The target is nitrogen regulatory protein P-II from an Acetobacteraceae bacterium.

Target sequence: MKLLTTIFQAHQLDSVRTALIETGFSAMTVTSVRGAGVHKGTTATYRGAIYKDEFSDCIQIDLAIEAAQVEKAIEVIRTVISSEEDGVLWVRPLERFIHFHKR

Starting nanobody, numbered sequentially along the chain: QVQLVESGGGSVQAGGSLRLSCAASGVDLEDFSVGWFRQAPGKQREFVAAILPSDGIAYYADSVKGRFTITRDNAKNTMYLQMDSLKPEDTAVYYCNAIYLYKGDDSDYYWGQGTQVTVSS

The two are predicted to dock like this:
């Protein structure tokens, strides 16, 4: 299992969420965040956060997914996000993933 | 040198159809994530449809699902967007897009110049 995190501008939420659901990634966490550095085509990560001179309204999506699906999820997100709009994505291993009340 | 050339835009009455084409040169579209985006006046650009290289399957925005069909002809290095049952809210500039996703954080993005689609009620 991997944890995929992507951060992008808030106006892109409907497009990104819809594309992820339609491609098989329906289990996600959506968080409203304030981002820095995303707007100018530059990603600046410091202390695990994105920085710029001025904060903007962003959305963070977290996906807990199988390792074999990571490349597909990346393709979906990058296909949907405009190249003129900055966003970031990173992937981390999940040591343990536990469902409560699994079907 | 990569070029994407769009055609097929125009004006149509609501309920009508148009077919957009996007011809590529300088790259082989088969290896790319290919898609269509649109931007209405005063609105931000939105995703319409795409074909991913990983599975070759088409994906659509909810607002166009069932009405629009994206296809790719690898022999002609061209992709198409068939737009049926058009509505006034489909009025926008439509852009074709091709994305090559390198491993890591690199990617190449290519955009067409856009073609206007106008749907009258």
């Amino acid at each position: 299992m991997k944890l995929l995190t992507t951060i992008f501008q808030a106006h892109q939420l409907d497009s990104v969420r819809t594309a992820l659901i339609e491609t098989g990634f329906s289990a996600m966490t959506v968080t409203s965040v304030r981002g820095a550095g995303v707007h100018k085509g530059t990603t600046a990560t410091y202390r695990g956060a994105i920085y710029k001179d001025e904060f903007s309204d962003c959305i963070q999506i977290d996906l807990a997914i199988e390792a074999a699906q990571v490349e597909k999820a990346i393709e979906v997100i990058r296909t949907v996000i405009s190249s003129e709009e900055d966003g970031v994505l990173w992937v981390r291993p999940l040591e343990r993933f536990i469902h409560f009340h699994k079907r | 040198q990569v070029q994407l050339v769009e055609s097929g835009g125009g004006s149509v009455q609501a309920g009508g159809s148009l077919r957009l084409s996007c011809a590529a040169s300088g790259v082989d579209l088969e290896d790319f994530s290919v898609g269509w985006f649109r931007q209405a006046p005063g609105k931000q650009r939105e995703f319409v449809a795409a074909i991913l290289p990983s599975d070759g399957i088409a994906y659509y925005a909810d607002s166009v699902k069932g009405r629009f069909t994206i296809t790719r002809d690898n022999a002609k290095n061209t992709m198409y967007l068939q737009m049926d049952s058009l509505k006034p809210e489909d009025t926008a500039v439509y852009y074709c897009n091709a994305i090559y996703l390198y491993k890591g954080d690199d990617s190449d993005y290519y955009w067409g110049q856009g073609t206007q689609v106008t749907v009258s009620s």

Every structure and binding outcome here is a computational prediction, not a measurement.

## Step 1: Leu52, Ser54, Ser107

Claim: with arginine in place of Leu52, methionine in place of Ser54 and threonine in place of Ser107, the binder matches its parent, the best design so far. True or false?

Prediction: False; it binds far worse. In the parent, Leu52 rests against the target's Glu75 and Thr79, Ser54 hydrogen-bonds to Glu75, and Ser107 to Arg78. The variant has no reliable placement, but its longer CDR2 side chains may crowd the target's helix.

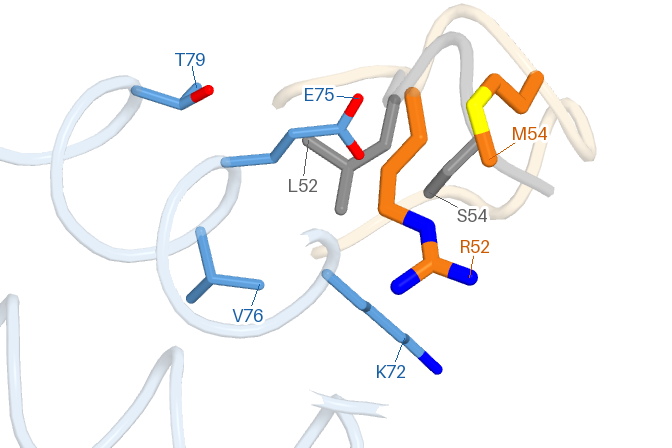
Arg52 and Met54 overlaid on the parent's pose near Lys72, Glu75, Val76 and Thr79, with old side chains gray, new ones orange and target residues blue. Each close-up shows one of several predicted models, with close polar atoms joined by dashes; only those that persist from model to model count as bonds in the text.

## Step 2: Asp55, Lys103

Is complex formation favored or disfavored by glutamate in place of Asp55 and arginine in place of Lys103?

Prediction: Neither; it is about the same. Glu55 keeps the salt bridge to the target's Lys72, and neither residue at 103 makes lasting contact. Both charges are conserved, which probably explains the tie. The parent stays.

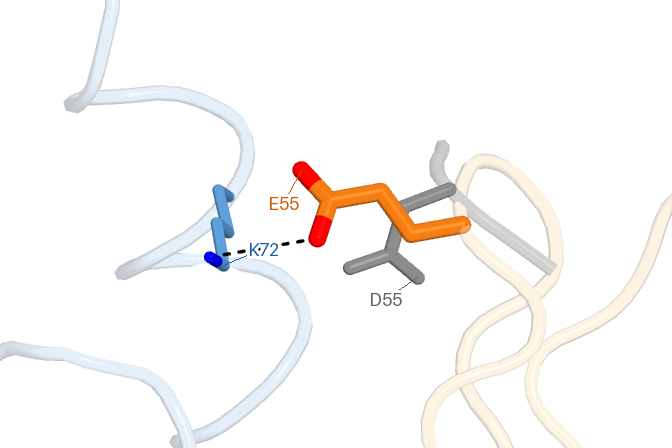
Glutamate replacing Asp55 beside the target's Lys72.

## Step 3: Asp55, Tyr102, Lys103

With threonine in place of Asp55, glutamate in place of Tyr102 and serine in place of Lys103, how does binding compare?

Prediction: It is worse than the parent's. No dependable pose emerges. Tyr102 only grazes the target's Arg78 and Lys103 has no regular partner, so the likeliest cost is losing the charge that pairs with the target's Lys72.

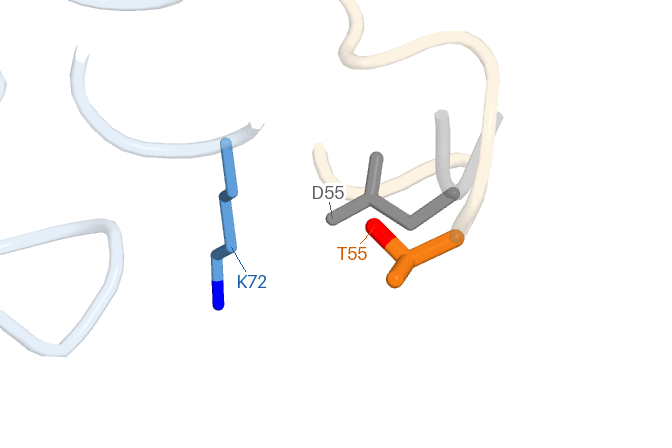
Threonine replacing Asp55 near the target's Lys72.

## Step 4: Ser33, Ala50, Leu52

Do glycine in place of Ser33, aspartate in place of Ala50 and tryptophan in place of Leu52 reduce affinity?

Prediction: Yes, sharply. All three parent residues meet the target's Thr79, Ser33 through a hydrogen bond. The variant's position is uncertain, but removing that hydroxyl while adding charge and bulk plausibly spoils a close fit.

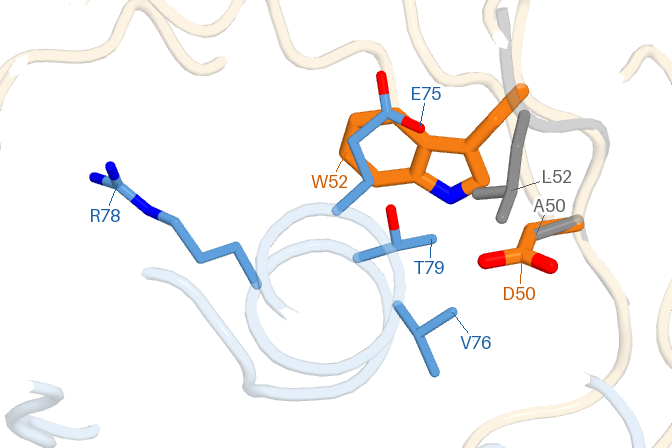
Trp52 and Asp50 overlaid on the parent's pose near the target's Glu75, Val76, Arg78 and Thr79.

## Step 5: Ser54, Tyr59, Asp105

Would glutamine in place of Ser54, arginine in place of Tyr59 and phenylalanine in place of Asp105 disrupt binding?

Prediction: Yes, severely. No convincing complex is found. The variant gives up the serine that bonds to the target's Glu75 and the ring lying against Thr23, either of which could matter more than Asp105's faint contact with Arg78.

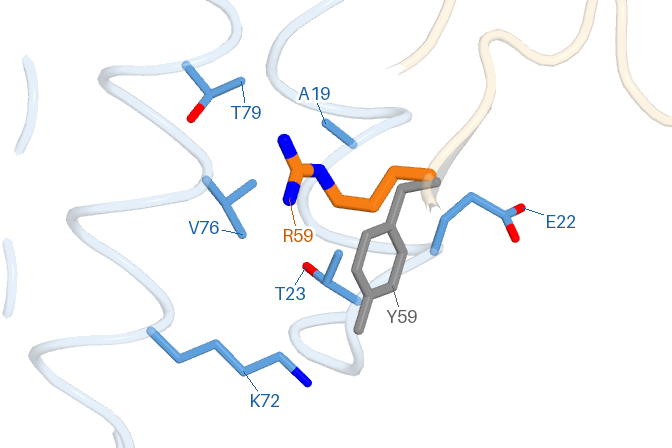
Arg59 overlaid on the parent's pose among the target's Ala19, Glu22, Thr23, Lys72, Val76 and Thr79.

## Step 6: Leu101, Lys103, Asp108

Claim: histidine in place of Leu101, serine in place of Lys103 and tyrosine in place of Asp108 leave binding about equal. True or false?

Prediction: True. His101 lies against the target's Glu75 and Arg78 just as leucine does, suggesting room for a ring. Positions 103 and 108 find no regular partners. The parent is kept.

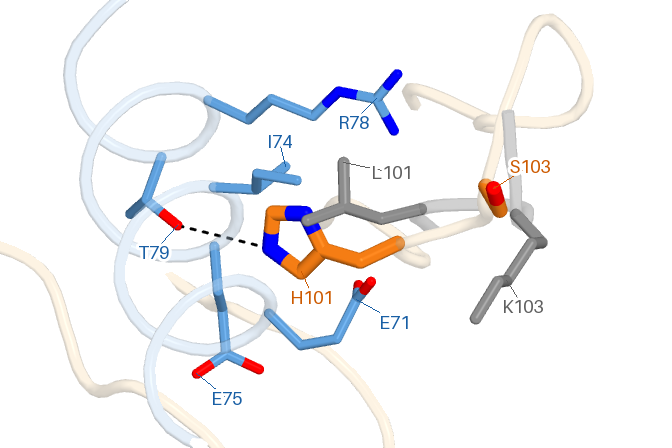
His101 and Ser103 replacing leucine and lysine near the target's Glu71, Ile74, Glu75, Arg78 and Thr79.

## Step 7: Pro53, Leu101, Gly104

Is the complex favored or disfavored by glycine in place of Pro53, tryptophan in place of Leu101 and serine in place of Gly104?

Prediction: Favored. Proline only leans on the target's Glu75, whereas glycine, with a free backbone NH, hydrogen-bonds to it. Trp101 also meets Glu75, though it loses leucine's contact with Arg78. Position 104 goes from brushing Arg78 to bonding with it through the backbone. The new bonds may explain the gain, and all three replacements carry forward.

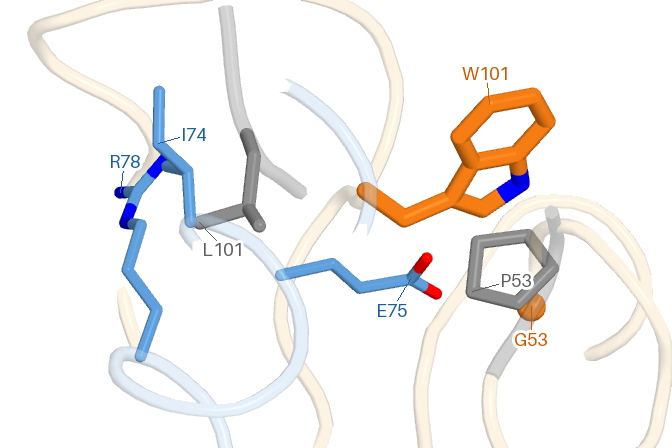
Trp101 and Gly53 replacing leucine and proline near the target's Ile74, Glu75 and Arg78.

## Step 8: Ser33, Ser107, Tyr109

With isoleucine in place of Ser33, asparagine in place of Ser107 and arginine in place of Tyr109, how does the binder fare?

Prediction: It binds worse than the parent. Ile33 touches the target's Glu75 and Thr79 but cannot supply the hydrogen bond Ser33 now makes to Glu75. The binder's Tyr59 also loses its bonds to Val76 and Thr79. Arg109 preserves tyrosine's contacts and Asn107 gives up little, so position 33 is a reasonable suspect.

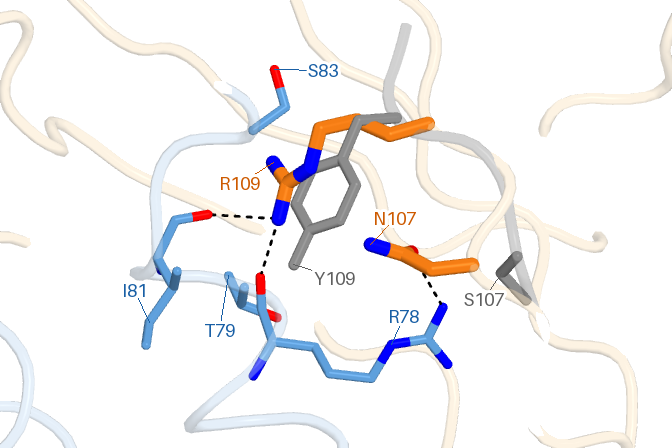
Arg109 and Asn107 replacing tyrosine and serine near the target's Arg78, Thr79, Ile81 and Ser83.

## Step 9: Ala58, Ser107

Do isoleucine in place of Ala58 and alanine in place of Ser107 reduce affinity?

Prediction: No, it stays about level. Position 58 has no lasting partner, and either residue at 107 just skims the target's Arg78. Gains and losses elsewhere seem to cancel, and the parent stands.

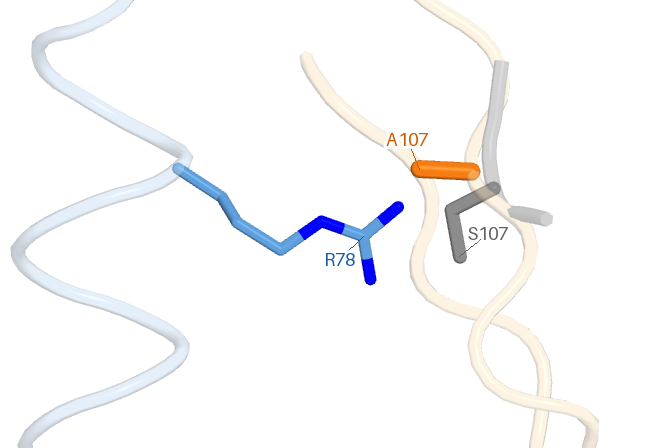
Alanine replacing Ser107 near the target's Arg78.

## Step 10: Ala58, Tyr59, Lys103

Would threonine in place of Ala58, tryptophan in place of Tyr59 and glycine in place of Lys103 disrupt binding?

Prediction: No, they enhance it. Trp59 drops tyrosine's hydrogen bonds and its contact with the target's Val80, but covers Ala19, Glu22, Thr23 and Thr79. A broader ring may suit this patch between helices. Gly103 trades lysine's contact with the target's Glu71 for a backbone bond to Arg78, while Thr58 stays unengaged. This becomes the parent.

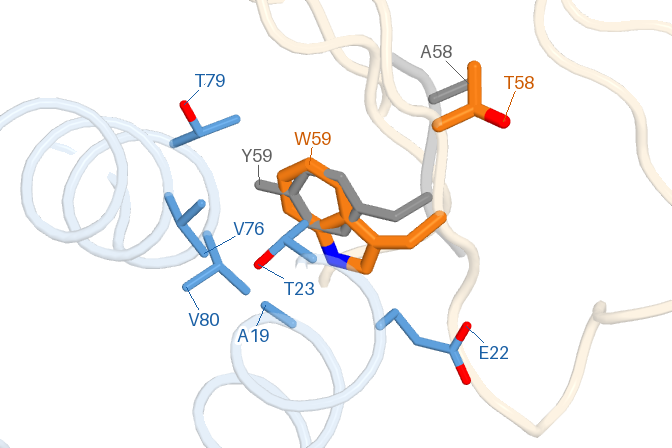
Trp59 and Thr58 replacing tyrosine and alanine near the target's Ala19, Glu22, Thr23, Val76, Thr79 and Val80.

## Step 11: Thr58, Ser107

Claim: isoleucine in place of Thr58 and alanine in place of Ser107 leave binding about equal. True or false?

Prediction: False; the variant binds better and becomes the parent. Ile58 has no steady partner and Ala107 hardly reaches the target's Arg78, so their own contacts do not explain it. Elsewhere, Trp59 gains the target's Val80 and Trp101 gains Arg78, while Ser33 and Gly53 lose bonds to Glu75. The same residues made no difference in step 9, so context seems to matter.

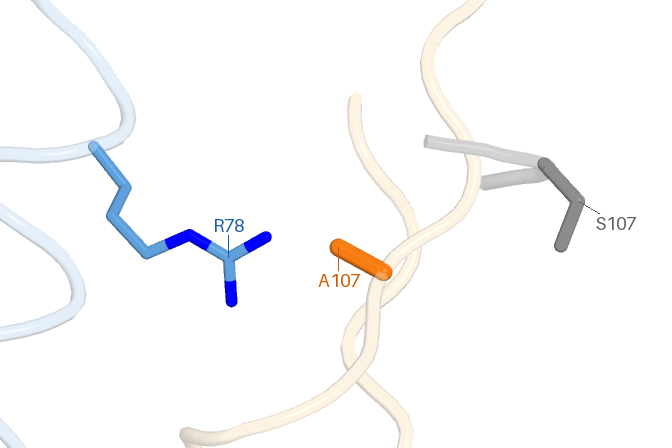
Alanine replacing Ser107 near the target's Arg78, with the old binder overlaid on the new pose.

## Step 12: Leu52, Asn97, Asp105

Is the complex favored or disfavored by methionine in place of Leu52, aspartate in place of Asn97 and glutamate in place of Asp105?

Prediction: Strongly disfavored. The variant cannot be placed with confidence. Leu52 now nestles against the target's Lys72, Glu75 and Val76, while the other two positions contribute little directly. Methionine may fit less well than branched leucine, though the new charge at 97 could also hurt.

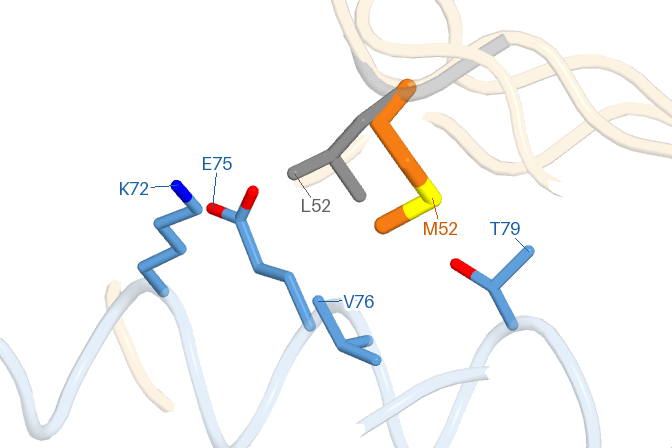
Met52 overlaid on the parent's pose near the target's Lys72, Glu75, Val76 and Thr79.

## Step 13: Ala50, Ile57

With valine in place of Ala50 and leucine in place of Ile57, how does binding compare?

Prediction: It is worse than the parent's. Leu57 keeps the contact with the target's Thr23. Val50 presses on Thr79, which alanine only brushes, and the binder's Leu52 shifts from Val76 to Thr79. The extra bulk may nudge CDR2 out of its best fit.

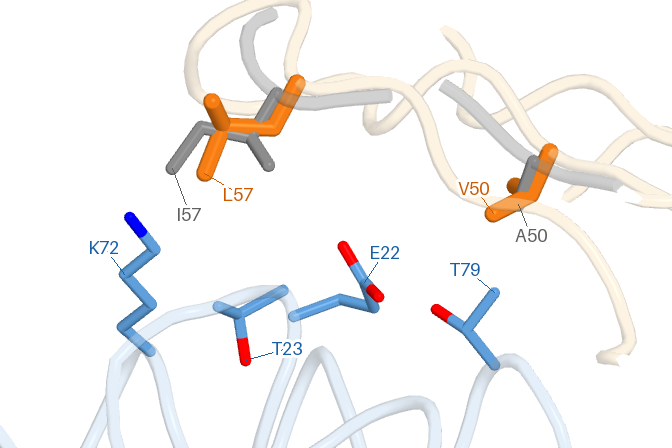
Leu57 and Val50 replacing isoleucine and alanine near the target's Glu22, Thr23, Lys72 and Thr79.

## Step 14: Phe32, Trp59, Asp106

Do alanine in place of Phe32, tyrosine in place of Trp59 and glutamate in place of Asp106 reduce affinity?

Prediction: Yes. Tyr59 bonds to the backbone of the target's Val76 but gives up Glu22 and Thr79, and the binder's Ser104 loses its bonds to Glu71. Positions 32 and 106 make little or no contact. The smaller ring may be responsible, though removing Phe32 could also unsettle CDR1.

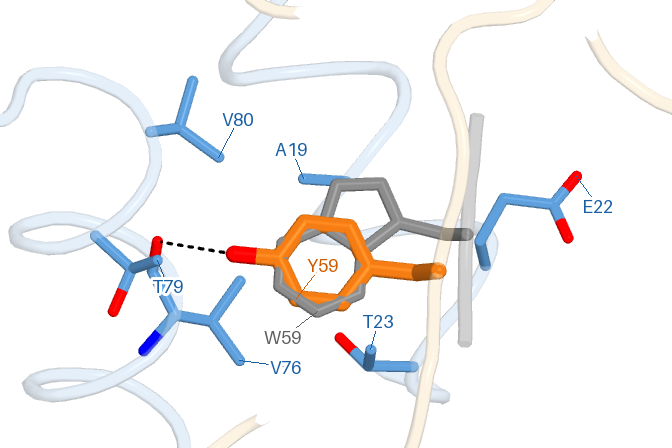
Tyrosine replacing Trp59 among the target's Ala19, Glu22, Thr23, Val76, Thr79 and Val80.

## Step 15: Ile57, Asp106, Tyr109

Would glutamine in place of Ile57, glycine in place of Asp106 and phenylalanine in place of Tyr109 disrupt binding?

Prediction: No, it looks undisturbed. Phe109 still rests on the target's Ser83 but, lacking a hydroxyl, loses the bonds to Arg78. Gln57 keeps the target's Thr23 and adds bonds to Lys72 and the Glu22 backbone, perhaps compensating. Position 106 remains marginal, and the parent stays.

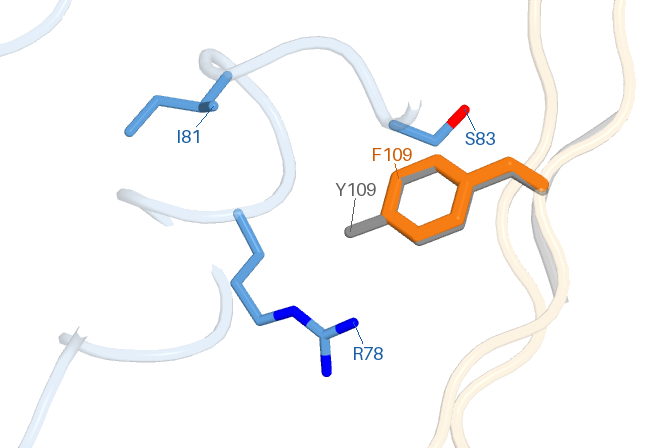
Phenylalanine replacing Tyr109 near the target's Arg78, Ile81 and Ser83.

## Step 16: Ile57, Trp59, Gly103

Claim: threonine in place of Ile57, tyrosine in place of Trp59 and serine in place of Gly103 leave binding about equal. True or false?

Prediction: False; the variant binds worse. Thr57 exchanges contact with the target's Thr23 for a hydrogen bond to Lys72, and Ser103 loses glycine's slight touch on Glu71. Tyr59 again gives up the target's Glu22 and Thr79, strengthening the case for tryptophan without isolating it.

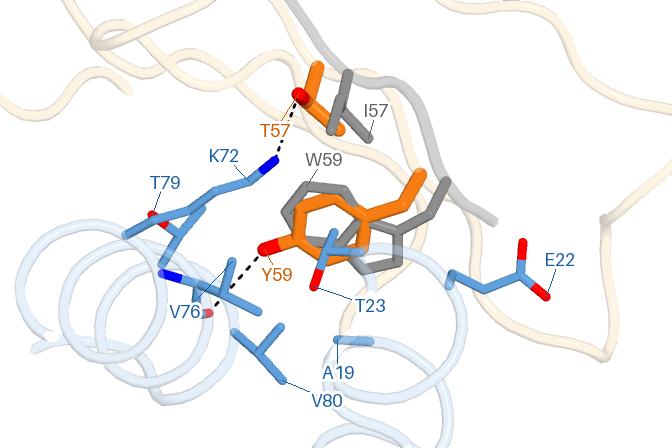
Tyr59 and Thr57 replacing tryptophan and isoleucine near the target's Ala19, Glu22, Thr23, Lys72, Val76, Thr79 and Val80.

## Step 17: Leu52, Asp106, Tyr109

Is the complex favored or disfavored by valine in place of Leu52, serine in place of Asp106 and arginine in place of Tyr109?

Prediction: Heavily disfavored. Shorter Val52 touches the target's Glu75 and Thr79 but no longer Lys72 or Val76. Arg109 leaves the target's Ser83 and forms a salt bridge with Glu84, while Ser106 stays peripheral. The binder's Ile57 also loses Thr23, suggesting a shifted fit that the salt bridge cannot repay.

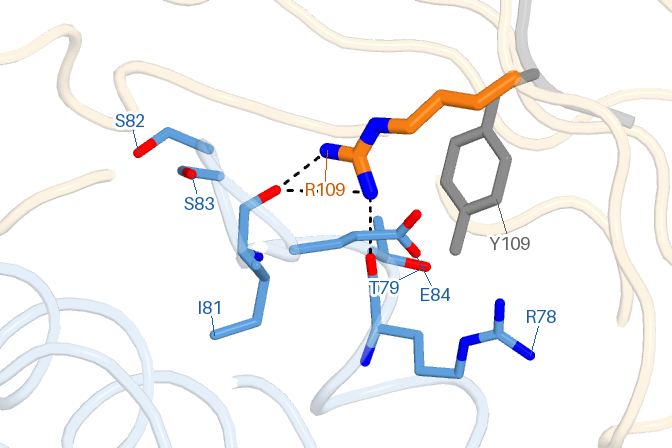
Arginine replacing Tyr109 near the target's Arg78, Thr79, Ile81, Ser82, Ser83 and Glu84.

## What the target wants

The best design comes from step 11 and carries Gly53, Ile58, Trp59, Trp101, Gly103, Ser104 and Ala107. It is predicted to bind far better than the start, with moderate confidence in its interface.

Final sequence: QVQLVESGGGSVQAGGSLRLSCAASGVDLEDFSVGWFRQAPGKQREFVAAILGSDGIIWYADSVKGRFTITRDNAKNTMYLQMDSLKPEDTAVYYCNAIYWYGSDDADYYWGQGTQVTVSS

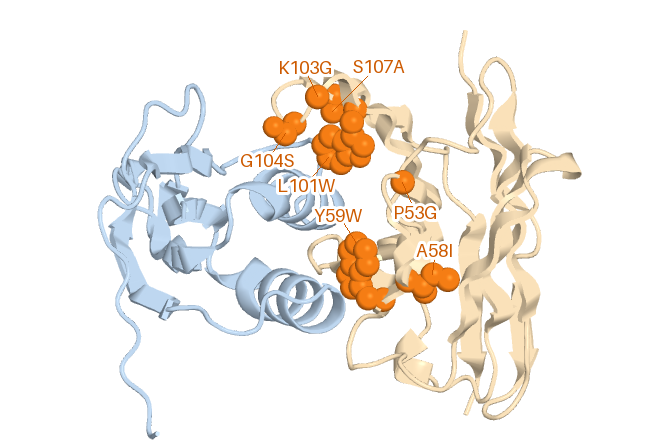
The final complex, with the target pale blue, the binder pale orange and changed side chains as orange spheres.

The predictions favor a binder that fits closely against the target's helix from Glu71 to Val80 and reaches across to Ala19, Glu22 and Thr23. In CDR2, that means leucine at 52, small residues at 50, 53 and 54, an acid at 55 for the target's Lys72, and tryptophan at 59. In CDR3, they favor Trp101 against the target's Glu75 and Arg78, Ser104 bonding to Glu71 and Arg78, and an aromatic ring at 109 on Ser83. The framework's Phe37 and Phe47 cover the target's Val80, while Asp62 and Lys65 pair with Arg17 and Glu22, though none of those four was varied.

Above all, the predictions argue against replacing Leu52: every variant that does so fares far worse. They also disfavor replacing Ser33, longer side chains at 54, losing the charge at 55, and arginine at 59 or 109. Because replacements always come in groups, each preference is an inference from the pattern.